The target is a bacterial bAvd-like domain-containing protein, and the sequence shown may be only one domain of it.

Target sequence: MSSGSIPTVYVQWETFLHWLLDRTEGFPKRLRFTLTSRIDNRALDVFERLVEARYSRDKINLLSAINRDLEILRLLLRIAHDRRALDHRAFDHATVQIDTTGRMIGGWLRQQRQRSNTR

The binder is a nanobody, a single antibody domain that reaches its target mainly through three loops, CDR1, CDR2 and CDR3. Residues in both chains are numbered sequentially along the sequence shown.

Starting nanobody: QVQLVESGGGSVQAGGSLRLSCAASGQTKRIRLYGWFRQAPGKEREGVAALNVLLGKTYYADSVKGRFTVSLDNAKNTVYLQMNSLKPEDTALYYCAANHEFFKDMLEPEFYSYWGQGTQVTVSA

The two are predicted to dock like this:
Amino acid sequence: MSSGSIPTVYVQWETFLHWLLDRTEGFPKRLRFTLTSRIDNRALDVFERLVEARYSRDKINLLSAINRDLEILRLLLRIAHDRRALDHRAFDHATVQIDTTGRMIGGWLRQQRQRSNTR
Amino acid sequence: QVQLVESGGGSVQAGGSLRLSCAASGQTKRIRLYGWFRQAPGKEREGVAALNVLLGKTYYADSVKGRFTVSLDNAKNTVYLQMNSLKPEDTALYYCAANHEFFKDMLEPEFYSYWGQGTQVTVSA
């Protein structure tokens, strides 16, 4: 992954994060301490790990953890959709944004694994 | 885990200004949320301002919007509350609070795990 791709994934996720926090603001109060909190903090976990991955020599572990975070987030958002907290258009949008980020992370991870093999 | 120590309280005339400080120590890198709360005698503790550490986004109670500003100096692990245009109804014991997780109800005290001892603010008519 080039240095230009790294800023792109940060911008992609930060933009989505703001959108997501706005959407979860509208979730019913009965979900705030369970589903809403888990979605919000999982999305913040991804952002935090992206920031950490910029500086760390252990990028493979961090990028793998982000992949796991993205999968958990997909599942939580599907539950939110099933419970009518997230409408179909918002769920589709979130899915596209998470998949886009996942492709960027996958590319970055492949690049890091190739570097690890030459060392 | 996290220790919080407030300072900067005092007495001021209505229309005046004060700046409160909250020095955080311990596991400060794991803090996602800082909050300022206040409690007047005979009243329940109420949220005044909050800050999302990762995004730098700030939130305020309607009663203080435009008058109070919360900020964070990450290098010093110190949270500030700048209070301008003070009114007698702002008189209260002011607390700094912190939490490792972000919550939507960030002006509600029950979601904060760490608390300071408080600093008194008194505003004379």

Structures and outcomes alike are computed, not measured, and any of these predictions may be mistaken.

The starting design sits on a mostly helical face of the target that mixes greasy residues (L21, L44, F47) with acidic ones (E25, D40, D45, E48); F33 lies in a nearby loop. From CDR1, the binder's R32 forms salt bridges with D45 and E48, hydrogen bonds with N41 and packing with L44. In CDR2, L54 and L55 cover a greasy patch that includes F47. In CDR3, F102 packs against D40 and L44, while K104 pairs with E25 and D40. D105 forms a salt bridge with the target's own R32, and F111 rests on F33. This design is the first "current lead", the one each change is made to and compared with.

## Round 1: K104H+F111W

Changing K104 to histidine and F111 to tryptophan, both in CDR3, is predicted to bind much more weakly, so the current lead stays. In the lead, K104 forms salt bridges with E25 and D40 and hydrogen bonds with T24 and the backbone of L21, while F111 packs on F33. The variant has no trustworthy modelled placement, so its contacts cannot explain the loss or divide it between the changes.

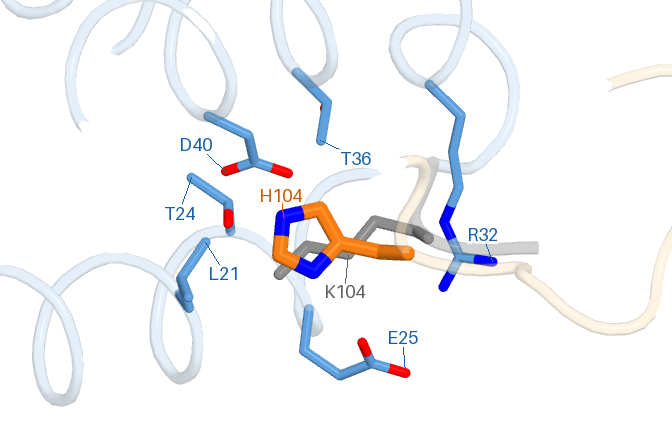
K104H, with the old side chain in gray, the new one in orange and target residues including L21, T24, E25 and D40 in blue; the variant is laid onto the earlier design's pose. Throughout, dashed lines are the polar contacts of just the one model drawn; the description keeps to bonds found in a majority of the models.

## Round 2: V53A+F103Y+K104R

This set, one change in CDR2 and two in CDR3, is computed to be unfavorable, and the lead is kept. V53 has no steady contact before or after. Y103 gains packing on F33, where F103 had only a marginal touch on S37. R104 keeps its bonds to T24 and the L21 backbone and its salt bridge with D40, but loses the one with E25. That lost charge pairing may contribute, though the changes are not separated.

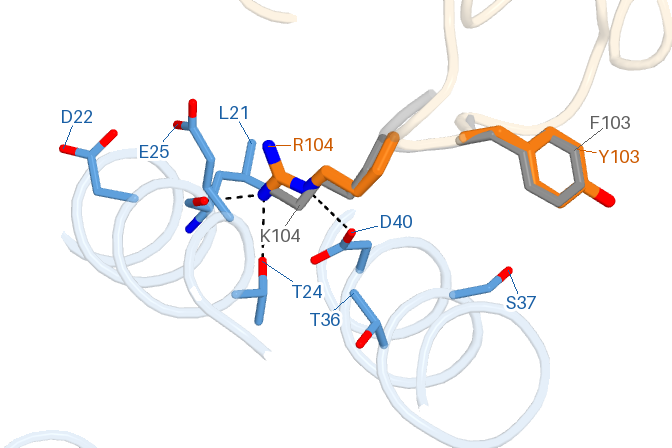
K104R and F103Y, drawn with target residues including L21, T24, E25, S37 and D40.

## Round 3: F102Y+K104V+F111M

These three CDR3 changes are predicted to bind about as tightly as the lead, which therefore stays in place. Y102 keeps the packing on D40 and L44 and the hydrogen bond from its own backbone to N41, and adds L21. V104 gives up every hydrogen bond and salt bridge of K104 but still packs on E25 and the target's R32 and T36. M111 still covers F33. The greasy contacts that remain or are gained may offset the lost polar ones.

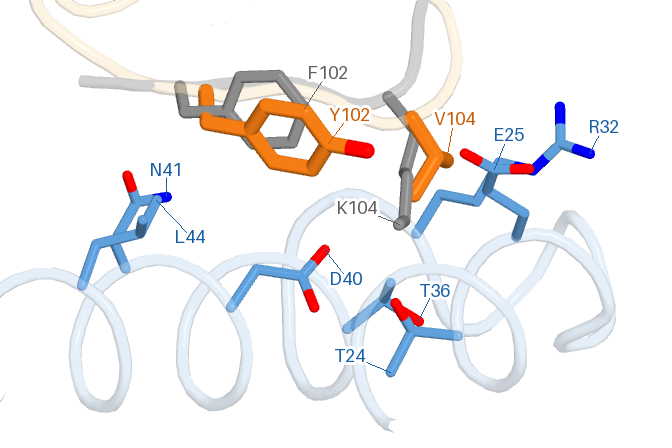
K104V and F102Y, drawn with target residues including E25, R32, D40, N41 and L44.

## Round 4: R32H+L55D+F111I

One change falls in each CDR, and together they are predicted to bind much more weakly; the lead is unchanged. The binder's R32 had paired with D45 and E48, L55 had packed on L17, H18 and F47, and F111 had covered F33. The variant cannot be placed reliably. One plausible factor is that aspartate puts a charge where a greasy side chain had been, but the test does not isolate it.

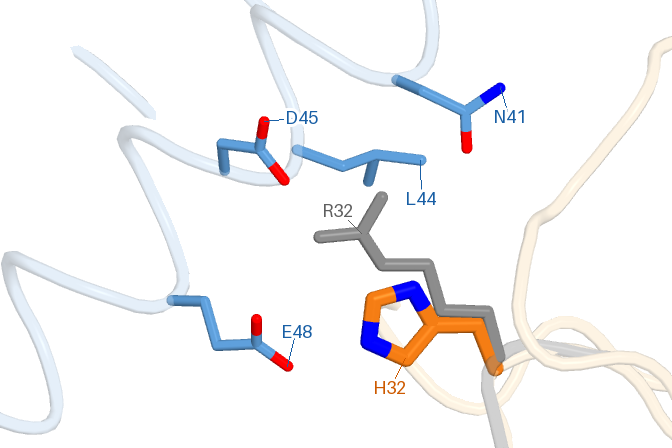
R32H, laid onto the earlier design's pose, with target residues N41, L44, D45 and E48.

## Round 5: N52F+M106L

With N52 in CDR2 changed to phenylalanine and M106 in CDR3 to leucine, the design is predicted to bind much more tightly. Both changes carry forward in the new lead. N52 had no steady contact; F52 packs on L21 and L44. Position 106 has none before or after. Some CDR2 packing disappears: L54 leaves E48, and L55 leaves L17 and F47. A large aromatic ring suits this greasy spot, which may explain the gain, although M106L was not tested apart.

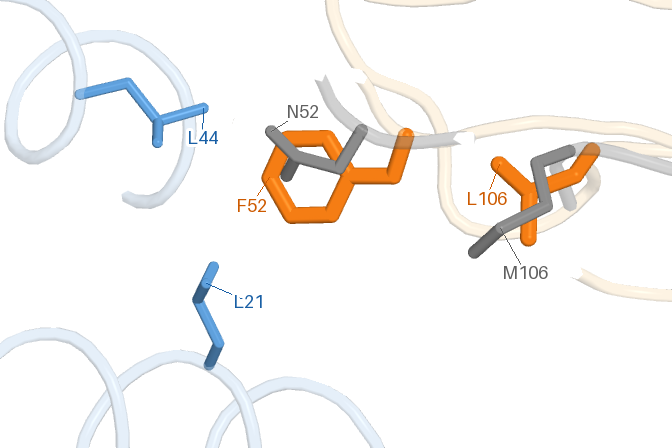
N52F and M106L, drawn with target residues L21 and L44.

## Round 6: R32L+F103I

Replacing the binder's R32 with leucine and F103 with isoleucine is computed to be highly unfavorable, so the round 5 design remains the lead. R32 had formed salt bridges with D45 and E48, bonded to N41 and packed on L44, while F103 had packed on S37. No dependable pose is available for the variant. Leucine has no charge to offer the acidic pair, which may account for part of the loss.

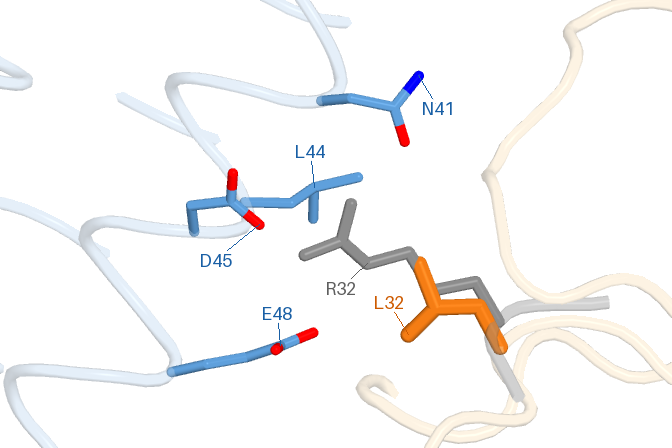
R32L, drawn with target residues N41, L44, D45 and E48.

## Round 7: F102N+D105E

These two CDR3 changes are predicted to bind more weakly, and the lead does not move. N102 keeps its backbone hydrogen bond to N41 and its packing on L44, but loses D40. E105 preserves the salt bridge with the target's R32. Asparagine is smaller and more polar than phenylalanine, so lost packing is a likely contributor, though the pair was tested only together.

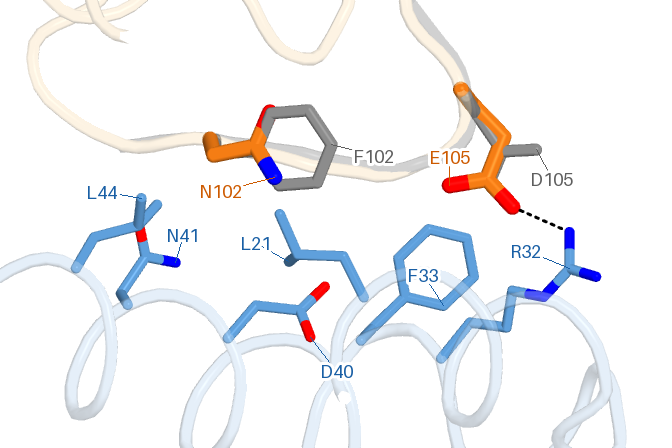
F102N and D105E, drawn with target residues including L21, R32, D40, N41 and L44.

## Round 8: L33I+E101N+K104H

This set, with one change in CDR1 and two in CDR3, is predicted to bind more tightly, and all three changes join the lead. Position 33 has no steady contact either way, and N101 packs on N41 just as E101 did. H104 loses the salt bridges with E25 and D40 but hydrogen-bonds to T24, D40 and the backbones of L21 and E25. Nearby, F102 gains L21, while F103 and E110 gain F33. This wider packing may help, but no single change can claim the gain.

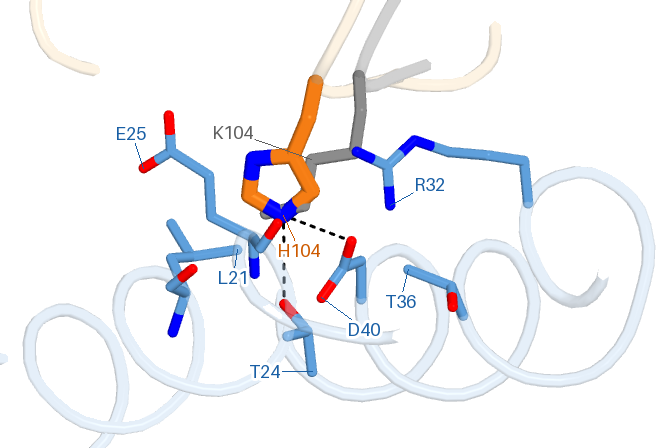
K104H, drawn with target residues including L21, T24, E25 and D40.

## Round 9: L54D+L55R+H104F

Charged residues at two CDR2 positions and phenylalanine at 104 are together computed to be highly unfavorable; the round 8 design stays the lead. There, L54 packs on F47, L55 packs on H18, and H104 bonds to T24, D40 and nearby backbone. The variant's position is too uncertain to read. Charges in place of two greasy leucines are a reasonable suspect, yet the loss of H104's hydrogen bonds could matter as well.

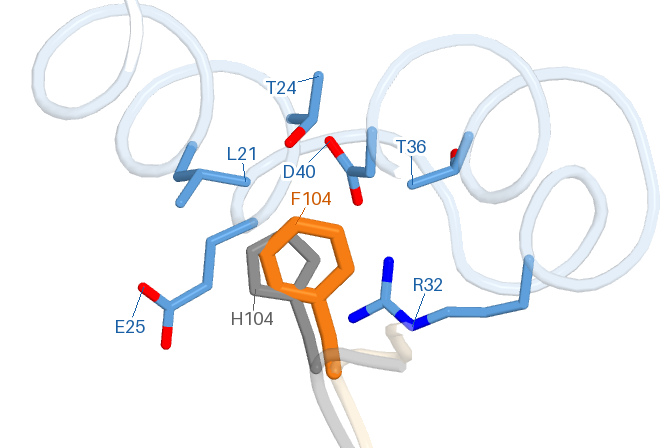
H104F, laid onto the earlier design's pose, with target residues including L21, T24, E25 and D40.

## Round 10: L55Y+F102R

Tyrosine at 55 in CDR2 and arginine at 102 in CDR3 are predicted to bind much more weakly, leaving the lead as it was. L55 had packed on H18. F102 had packed on L21, D40 and L44, with its backbone bonded to N41. The model does not settle on a credible pose for the variant, so the contacts leave the result unexplained.

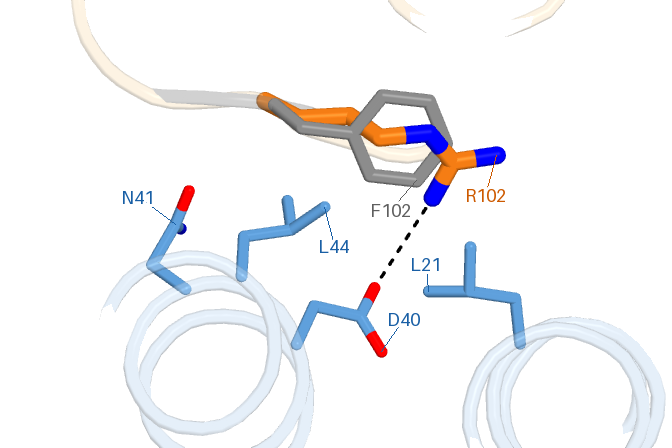
F102R, drawn with target residues L21, D40, N41 and L44.

## Round 11: F52V+L54G

Trimming both CDR2 side chains is predicted to bind much more weakly, and the lead holds. F52 had packed on L21 and L44, and L54 on F47; neither V52 nor G54 makes a steady contact. L55 also leaves H18, and E110 leaves F33. The smaller side chains probably fill too little of the greasy patch, though the two losses cannot be weighed separately.

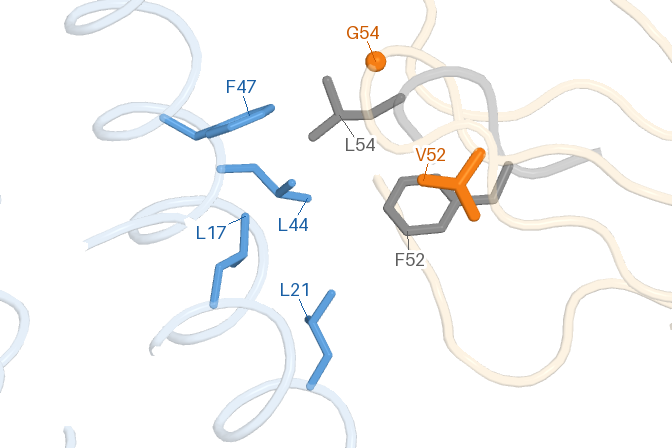
L54G and F52V, drawn with target residues L17, L21, L44 and F47.

## Round 12: F52A+H104R+F111L

This combination of one CDR2 and two CDR3 changes is computed to be highly unfavorable, so the lead remains. A52 loses L21 and L44. R104 gains a salt bridge with D40 and still bonds to T24 and the L21 backbone, while L111 keeps F33 but leaves the target's R32. Elsewhere, L54 gains E48 and L55 trades H18 for L21, but F102 loses L21 and E110 loses F33. The missing aromatic ring at 52 is a likely contributor, not a proven one.

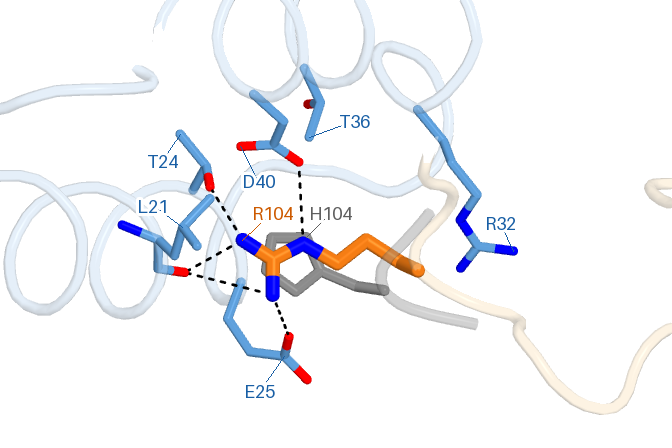
H104R, drawn with target residues including L21, T24, E25 and D40.

## Round 13: F103Y+F111V

With tyrosine at 103 and valine at 111, both in CDR3, the design is predicted to bind more tightly, and both changes enter the lead. Y103 keeps its packing on F33 and S37. V111 keeps F33 but gives up the target's R32. Around them, L54 gains E48, E108 forms a salt bridge with the target's K29, and E110 forms one with its R32. These new charge pairs may favor the design, though the separate effects are unknown.

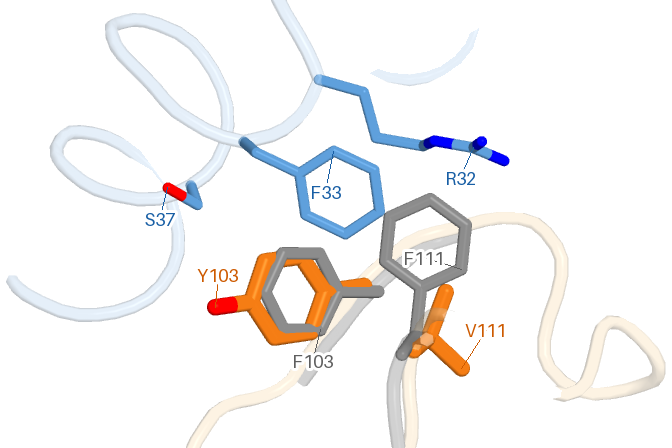
F103Y and F111V, drawn with target residues R32, F33 and S37.

## Round 14: F52L+F102Y+H104K

These changes in CDR2 and CDR3 are predicted to leave binding about the same, so the round 13 design stays the lead. L52 has only a marginal touch on L21, and Y102 keeps D40, L44 and the N41 bond but loses L21. K104 restores salt bridges with E25 and D40, and L55 gains L17 and F47. D105, however, now lies near the like-charged E25. Gains and losses may roughly cancel.

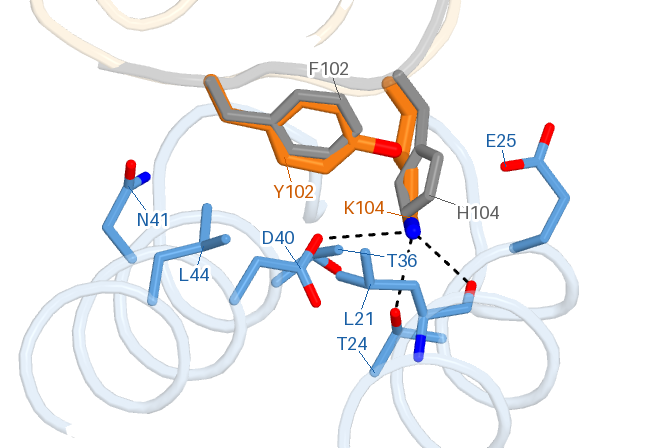
H104K and F102Y, drawn with target residues including L21, T24, E25, D40 and L44.

## Round 15: F52N+L55Q+E110D

Two CDR2 changes and one in CDR3 are together computed to be unfavorable, and the lead is retained. N52 is left with a faint touch on L21. Q55 keeps H18 and adds L21 and a hydrogen bond to D22, while D110 matches E110's contacts. K57 also gains salt bridges with D22 and E25, but N101 loses N41 and L54 loses E48. Polar gains evidently do not make up the difference; the reduced packing at 52 may be one reason.

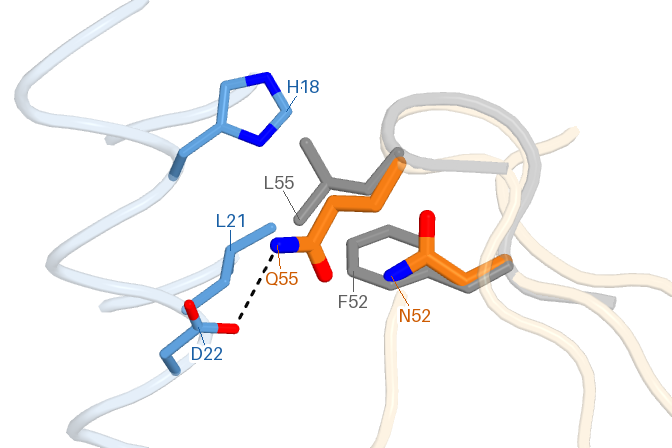
L55Q and F52N, with the old binder laid onto the new pose, and target residues H18, L21 and D22.

## Round 16: F52Y+L55F+F102L

Aromatic residues at both CDR2 positions and leucine at 102 are predicted to bind much more weakly, so the lead stands. Y52 makes no steady contact, despite its ring. F55 holds H18 and adds L17. L102 keeps L21, L44 and its backbone bond to N41 but loses D40. The binder's R32 also loses its bond to the N41 backbone. Tyrosine's added polarity may suit the greasy spot at 52 poorly, but the changes are not isolated.

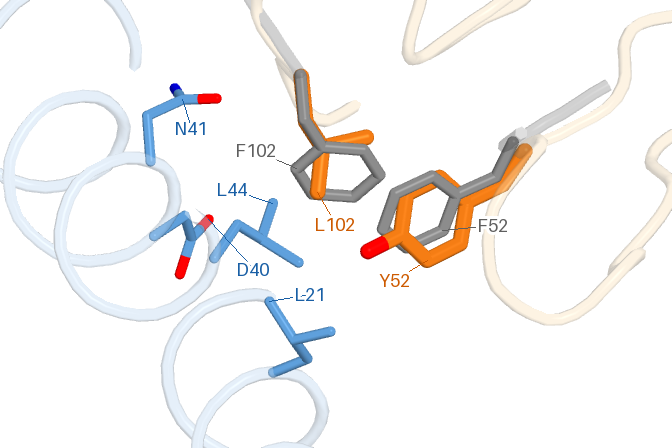
F102L and F52Y, drawn with target residues L21, D40, N41 and L44.

## Round 17: K29S+H104K+S113A

These changes, one in CDR1 and two in CDR3, are predicted to bind about as tightly as the lead, which is not replaced. The binder's positions 29 and 113 have no steady contact before or after. K104 again gains salt bridges with E25 and D40, but D105 comes near E25, F102 loses L21, and N101 loses N41. The added charge pairing may be offset by these losses.

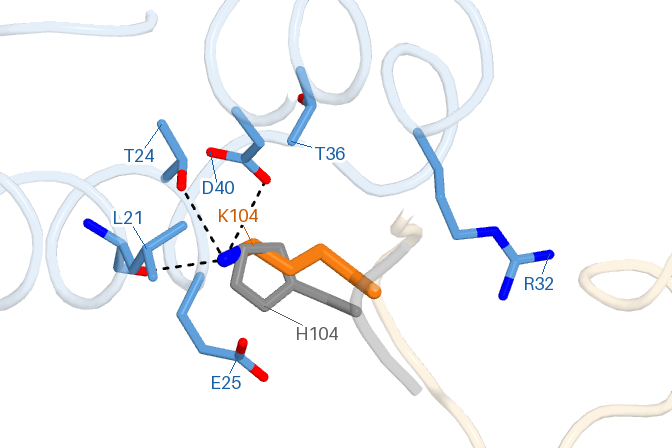
H104K, drawn with target residues including L21, T24, E25 and D40.

## The final design and its lessons

The overall best is the round 13 design, which carries N52F, M106L, L33I, E101N, K104H, F103Y and F111V. It is predicted to bind much more tightly than the start.

Final nanobody: QVQLVESGGGSVQAGGSLRLSCAASGQTKRIRIYGWFRQAPGKEREGVAALFVLLGKTYYADSVKGRFTVSLDNAKNTVYLQMNSLKPEDTALYYCAANHNFYHDLLEPEVYSYWGQGTQVTVSA

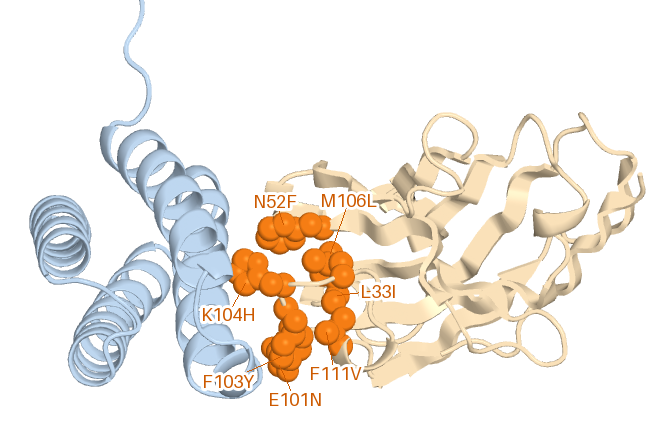
The whole final complex, with the target in pale blue, the binder in pale orange and the side chains that differ from the start as orange spheres.

For this target, the predictions favor a binder that joins a greasy CDR2 to a CDR1 arginine and a mixed CDR3. At 52, phenylalanine packs on L21 and L44. Leucine was tolerated in one combination, while sets with asparagine, alanine, valine or tyrosine fared worse. At 54 and 55, leucine is the safest choice: every set replacing either was unfavorable, except that none tested them alone.

The binder's R32 suits the acidic D45 and E48, and both sets that removed it were strongly unfavorable. At 102, phenylalanine and tyrosine hold up; sets with asparagine, arginine or leucine did not.

Position 104 is more forgiving. Histidine and lysine perform similarly in the later lead, and even valine was tolerated once, so its salt bridges do not appear essential. Sets with arginine or phenylalanine there did worse. Tyrosine at 103 and valine at 111 both cover F33 in the best design, but their separate value is unknown. Acidic residues at 105, 108 and 110 suit the target's K29 and R32.

The predictions advise against charge at 54 or 55, small side chains at 52, and loss of the CDR1 arginine. Because changes were always tested in company, these are preferences to test, not settled rules.